# A minibinder against L-threonylcarbamoyladenylate synthase

A methionine on a target strand marks this site, where the starting minibinder pairs a strand of its own with the target and lays a helix alongside. The target is L-threonylcarbamoyladenylate synthase from Candidatus Magasanikbacteria, possibly a single domain of it. All structures and binding effects here are model predictions, and experiments might show otherwise.

Target: MKNSVFVFPTDTSYGIGCDARNSDAVAKVFLMKGRSRAKSVSLIAASQKMVAKFVESRELRHKEIKRVMNAHWPGSLTLVLTANAHARATLARGVIARDGTIAIRVPDYQFARELSQKIGAPIVATSANKSGEPACYSAAAVRRIFKGAPTVPDMIIDEGTLPKHPASTIARFTKGHWEILRAGAVKL

Starting binder: VLRQEIAPGVIVEIYGLPEELLELIAEAFETVRLRGMPRRSRRRFRRRFRRFIRRYRRRLRRR

Structure prediction before any mutation:
Amino acid sequence: MKNSVFVFPTDTSYGIGCDARNSDAVAKVFLMKGRSRAKSVSLIAASQKMVAKFVESRELRHKEIKRVMNAHWPGSLTLVLTANAHARATLARGVIARDGTIAIRVPDYQFARELSQKIGAPIVATSANKSGEPACYSAAAVRRIFKGAPTVPDMIIDEGTLPKHPASTIARFTKGHWEILRAGAVKL
Amino acid sequence: VLRQEIAPGVIVEIYGLPEELLELIAEAFETVRLRGMPRRSRRRFRRRFRRFIRRYRRRLRRR
Repeated sequence: MKNSVFVFPTDTSYGIGCDARNSDAVAKVFLMKGRSRAKSVSLIAASQKMVAKFVESRELRHKEIKRVMNAHWPGSLTLVLTANAHARATLARGVIARDGTIAIRVPDYQFARELSQKIGAPIVATSANKSGEPACYSAAAVRRIFKGAPTVPDMIIDEGTLPKHPASTIARFTKGHWEILRAGAVKL
Repeated sequence: VLRQEIAPGVIVEIYGLPEELLELIAEAFETVRLRGMPRRSRRRFRRRFRRFIRRYRRRLRRR
């Protein structure tokens, strides 16, 4: 299937997304954002059950990681977790970081969860803007950014103007404590 | 570009994506926005979307 990149509403801002297994689509997302391949992308997933299919079972059995998943998912917390063999076999290049991890969450937005469920895989979900620029909270803002660009989304899903919420908190559990990689609304 | 309301308050603008992905997106919105609506209302949105998909398919074939 050809690259299929869509702009969609999320619980934070409008995002750019694609099936995380689709190499051409993931490449298009990086191109549209002007994002370095050295930087990872965030994923959203339909459920903890879906997350479990892509994450090393040792991570999933960890008491503190389980506690945080149960407390904050669905929600605005992205966890950096070790990818398993299935993830390495099925997720597109650029989704798994150089250290073998993925950044993933179950979003507090029913449409996004349902879309991931229907696709059957995690969705790449990054803010719908050029890298380093402010997030977009309306479809009009997204259209302005990509007007006349050589690479444009294949679809825009317009649900109106979104409330301004910060991007998700990004965290990793390291050596007995939570390392905060990006501050957001969820505090650990 | 094709423009269509696919659920109450949800408008899609399509520049060119596979029909299969469009159907999955519509199914997701059907589950989220149309569940709990009266049966007649759900049928109306489904019919409108099916007509839109047929139109979109014809456009893809001309290419």

The binder's second strand and the following loop form backbone hydrogen bonds with target D154, I156 and D158, while V12, I14 and L17 rest against target M155. Its first helix covers target F6, F111, L115 and I119. Every swap is in the binder and is made on the running best.

## The helix face and adjoining loop

Trial 1, L24R + R33Y, is expected to give a stronger binder than the start. In the helix, R24 keeps leucine's contacts with target K118 and I119, probably through its long aliphatic stem. Y33 trades a salt bridge with target E159 for a hydrogen bond and packs against both E159 and F111. The added aromatic contact may explain the gain, although the swaps are not separated. Both carry forward as the running best.

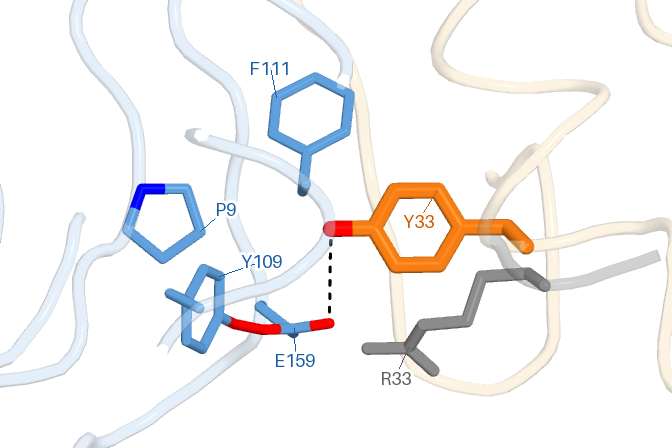
R33Y near target F111 and E159, with the old side chain gray, the new one orange and target residues blue. The close-ups each come from a single predicted structure, whose polar contacts are dashed; the discussion ignores those that don't recur across predictions.

Trial 2, I11R + A28Y, comes out far behind in the prediction. Strand position 11 keeps its backbone bond to target D158. In the helix, A28 lies against target F111, E114 and L115, whereas Y28 meets L115 and K118, and binder L21 loses target S4, F6 and I119. The bulky ring may displace the helix, though R11 could also contribute.

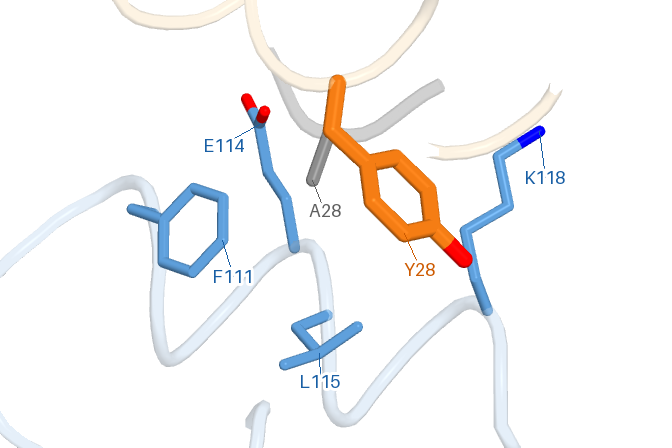
A28Y beside target F111, E114, L115 and K118.

In trial 3, L17P is predicted to be very harmful. Leucine in this loop packs against target D154 and M155, while proline only grazes D154. Binder L21 also loses target I119, and I25 loses L115. Proline's constrained backbone may disturb the passage from strand to helix.

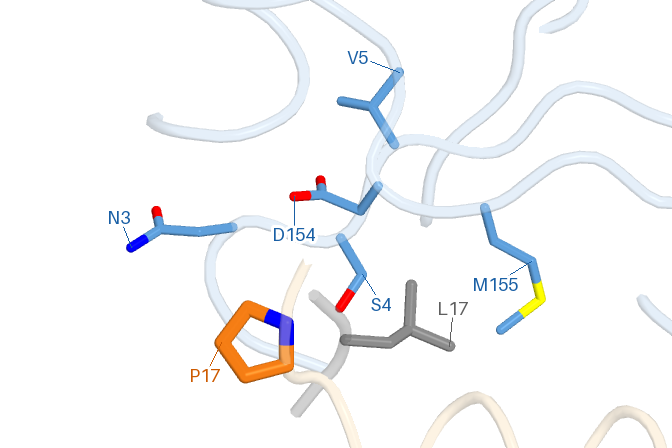
L17P with target S4, D154 and M155.

With R24P, trial 4 is expected to be a much weaker binder. Proline retains target K118 but not I119, and binder I14, L17 and L21 each shed contacts. Lacking an amide hydrogen, proline probably distorts the helix as well as shortening the side chain's reach.

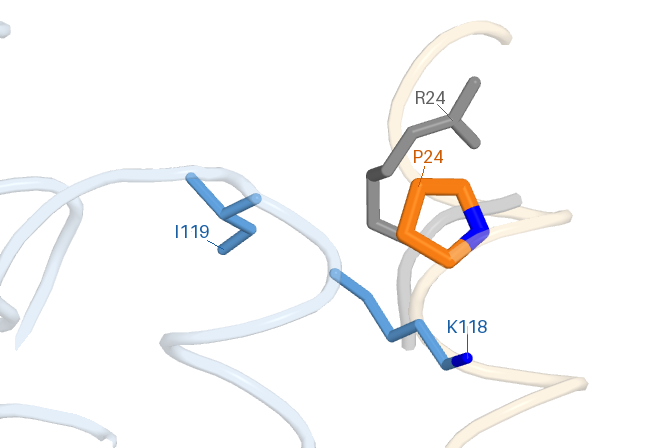
R24P next to target K118 and I119.

## Strand pairing and helix side chains

Trial 5, R3K + Y15Q, comes out behind in the prediction. K3, on the first strand, still places a positive charge near target R143. Loop residue Q15 preserves the backbone bond and packing with target D154 but gives up tyrosine's contact with I156. Losing the ring's hydrophobic surface is a plausible cause, though it is not tested alone.

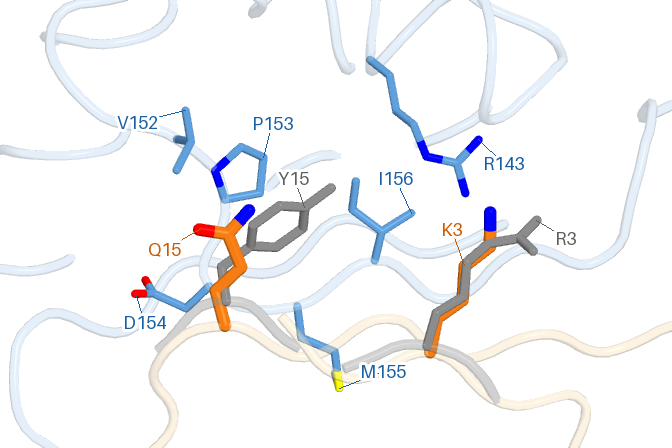
Y15Q and R3K with target R143, D154 and I156.

Y33A, in trial 6, is predicted to be harmful. Alanine has no stable contact with the target, so the packing against F111 and E159 and the hydrogen bond to E159 disappear. This single swap supports a contribution from the tyrosine side chain.

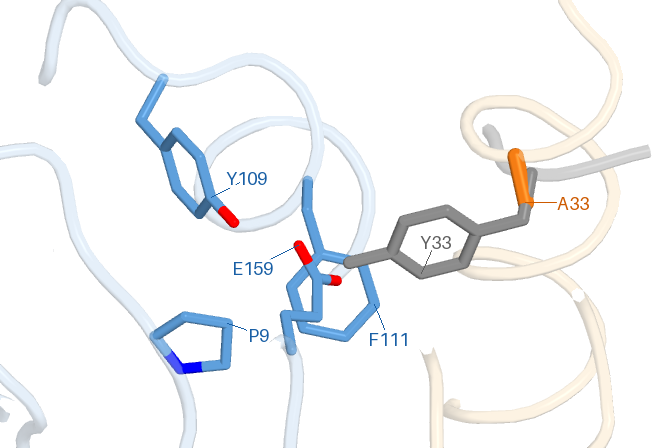
Y33A near target F111 and E159.

Trial 7, R24D + F29Q, is expected to yield a weaker binder. D24 forms a salt bridge with target K2 and keeps K118, but loses I119. Further along the helix, F29 covers target F111, M155 and I157, while Q29 makes no lasting contact. The new charge pair apparently cannot make up for the lost hydrophobic packing.

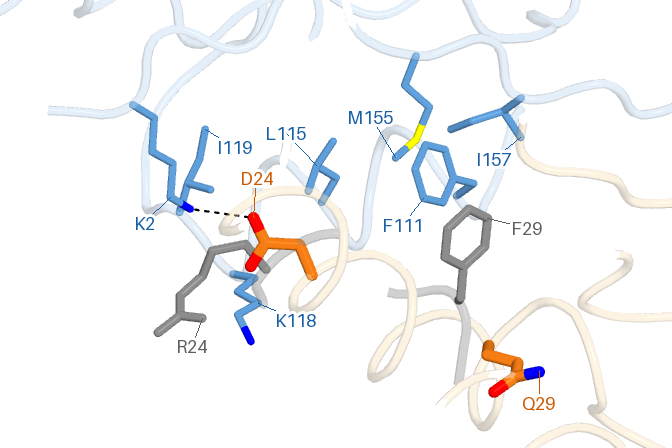
R24D and F29Q among target K2, F111, K118, I119, M155 and I157.

In trial 8, E13R + Y15F falls far behind in the prediction. Strand residue E13 forms a salt bridge with target R143. R13 pairs with target D158 instead, but brings its positive charge close to R143. Since F15 retains tyrosine's contacts with target D154 and I156, the charge reversal is the likelier cause.

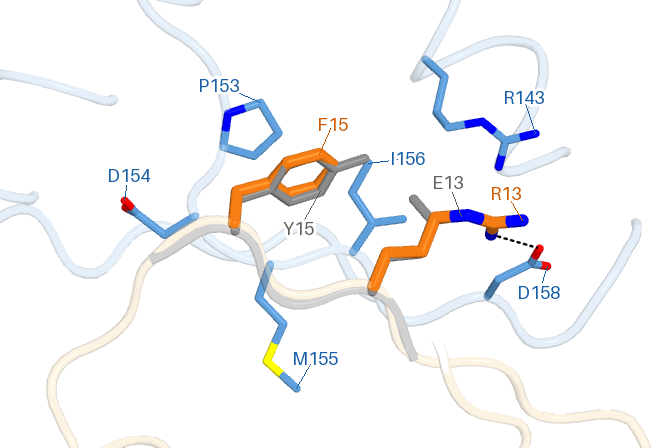
E13R and Y15F with target R143, D154, I156 and D158.

Trial 9, E27D, is predicted to be harmless, with no clear gain. The shorter acid still rests against target K118, suggesting that this helix position tolerates either length. The running best keeps E27.

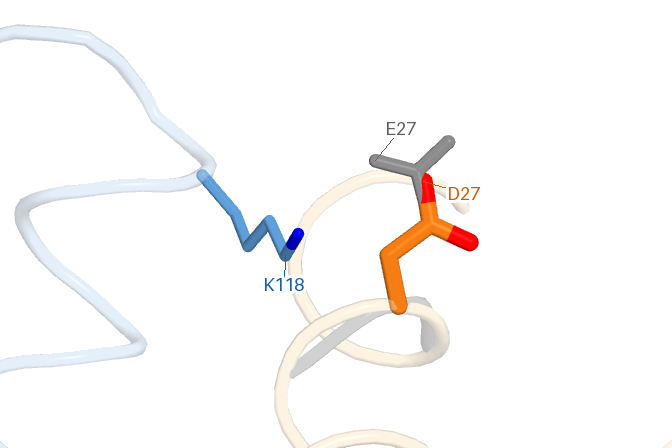
E27D beside target K118.

F29I makes trial 10 a design expected to be a much stronger binder. Isoleucine retains target F111 but gives up M155 and I157, while binder I25 gains target F6. A smaller side chain that remains hydrophobic may let the helix settle more favorably, although the contacts alone do not explain so large a gain. F29I joins L24R and R33Y in the running best.

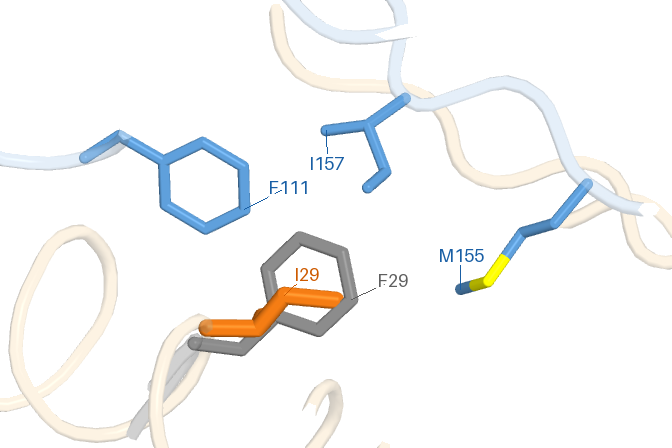
F29I with target F111, M155 and I157.

## The strand-to-helix junction and the helix rim

Trial 11, E13H + L17I, is predicted to be harmful. H13 keeps the backbone bond to target I156, packs against it and hydrogen-bonds to D158, but lacks the salt bridge with R143. I17 maintains leucine's contacts with target D154 and M155. The missing charge pair would fit trial 8, though isoleucine's different shape may also matter.

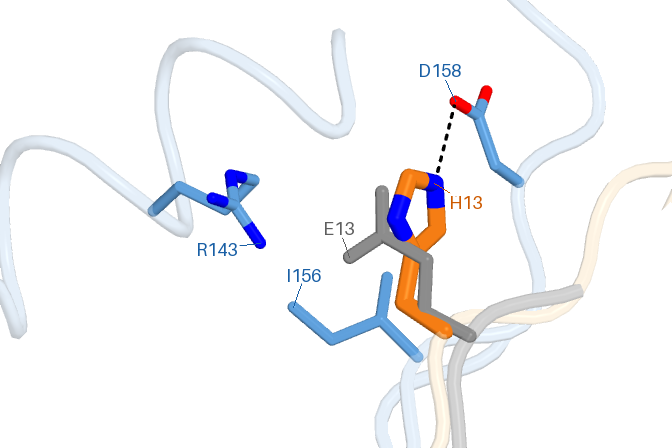
E13H near target R143, I156 and D158.

For trial 12, L17P + V32T, the prediction puts the design behind. Here P17 still contacts target D154 and M155, but binder G16 loses its backbone bond to D154, again suggesting a disturbed loop. In the helix, T32 keeps valine's contacts with target Q110 and F111 and drops E114.

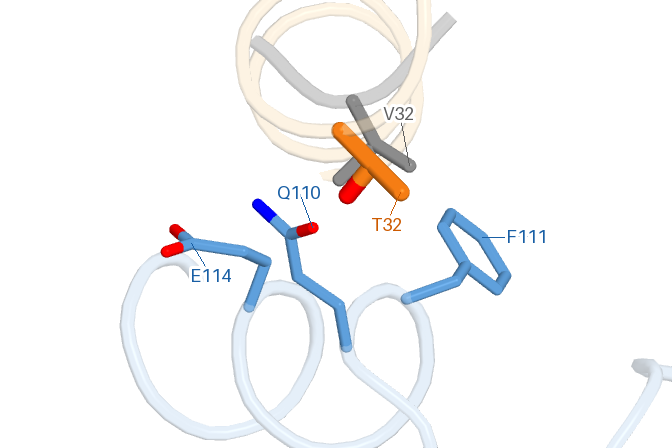
V32T with target Q110, F111 and E114.

Trial 13, I25T + V32T, is expected to be a far weaker binder. T32 again loses target E114. T25, in the helix, still meets target F6, L115 and M155, but puts a smaller, polar side chain among these nonpolar groups, which is probably unfavorable. Nearby, binder R24 loses target I119 and A28 loses L115.

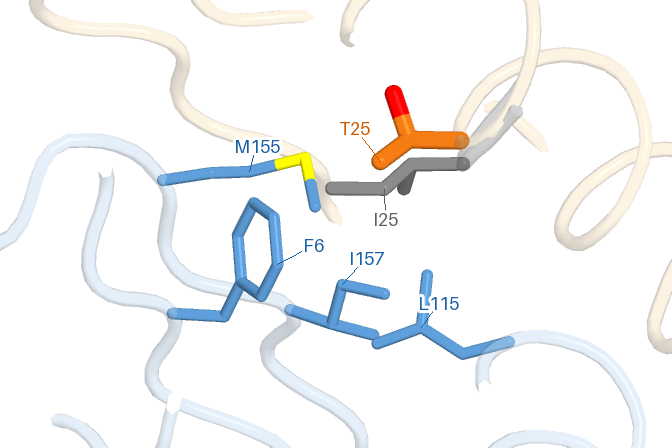
I25T among target F6, L115, M155 and I157.

Trial 14 applies L17P alone, now alongside I29, and it is predicted to be very harmful. Proline loses target M155 and scarcely reaches D154, while binder I11 stops packing against target D158. The loop appears no more tolerant of proline than in trial 3.

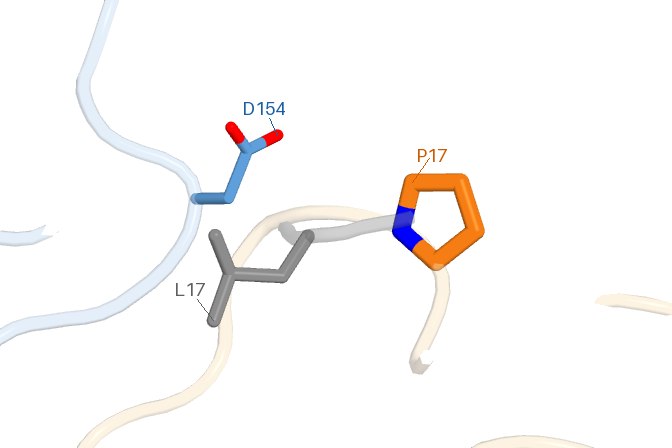
L17P beside target D154, with the old binder laid onto the new pose.

In trial 15, L17P + T31A comes out far behind in the prediction. P17 only brushes target S4 and D154, and binder I25 loses target F6. Helix residue A31 keeps threonine's contact with target E114. Proline alone has a comparable effect, so little can be concluded about T31A.

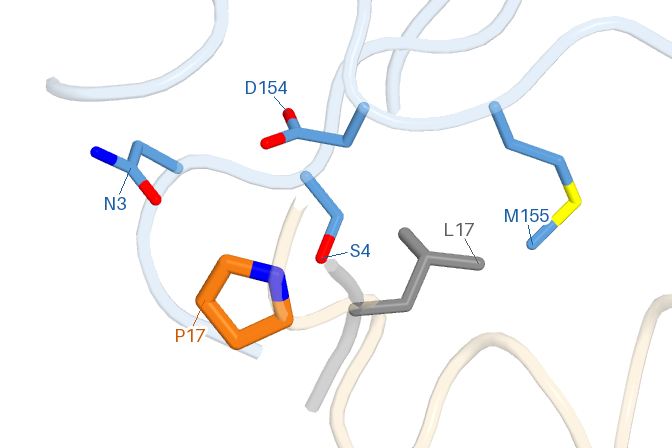
L17P with target S4, D154 and M155.

Trial 16, V32T alone, is predicted to be harmless and leaves the running best unchanged. Threonine, similar in shape to valine, keeps target Q110 and F111 while losing E114, and binder A28 regains F111. This tolerance points to L17P and I25T as the main liabilities in trials 12 and 13.

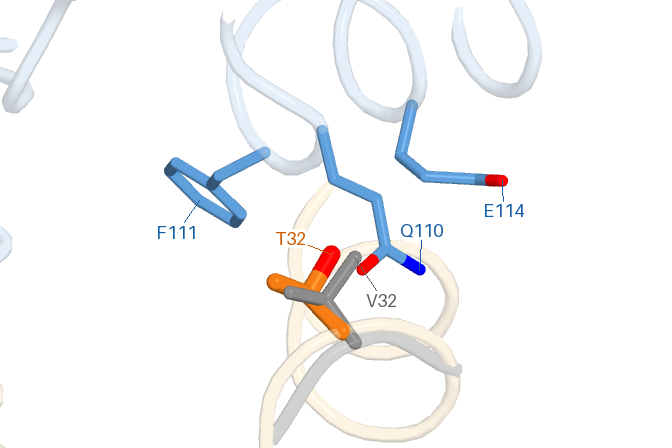
V32T beside target Q110, F111 and E114.

## The whole interface

The overall best is the trial 10 design, carrying L24R + F29I + R33Y. It is expected to be a much stronger binder than the start, and its interface is modelled with confidence.

Final binder: VLRQEIAPGVIVEIYGLPEELLERIAEAIETVYLRGMPRRSRRRFRRRFRRFIRRYRRRLRRR

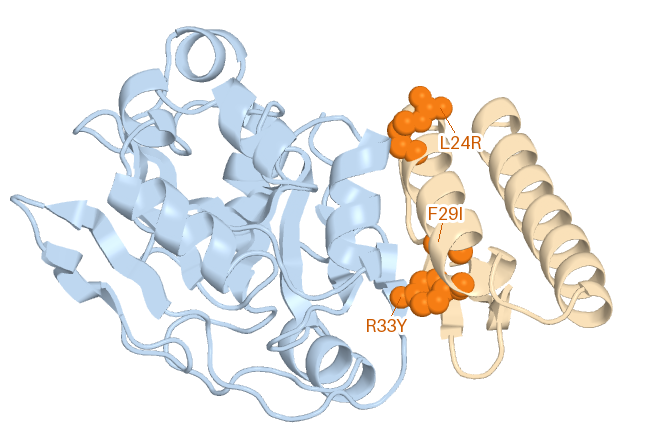
The final complex, with the target pale blue, the binder pale orange and side chains that differ from the start as orange spheres.

The predictions favor a binder that pairs its backbone with target D154, I156 and D158 and seats a helix on the neighboring hydrophobic surface. The clearest preferences are leucine at binder position 17 against target M155, isoleucine over phenylalanine at 29 against F111, and tyrosine at 33 reaching F111 and E159. Combined swaps also suggest an acid at 13 facing target R143, an aromatic ring at 15 over I156, a long side chain at 24 reaching I119, a hydrophobe at 25 and a small residue at 28.

Position 27 tolerates either acid, and 32 accepts valine or threonine. The predictions disfavor proline at 17 or 24 and alanine at 33 and, less directly, positive charge at 13, bulk at 28 and polar side chains at 25 or 29.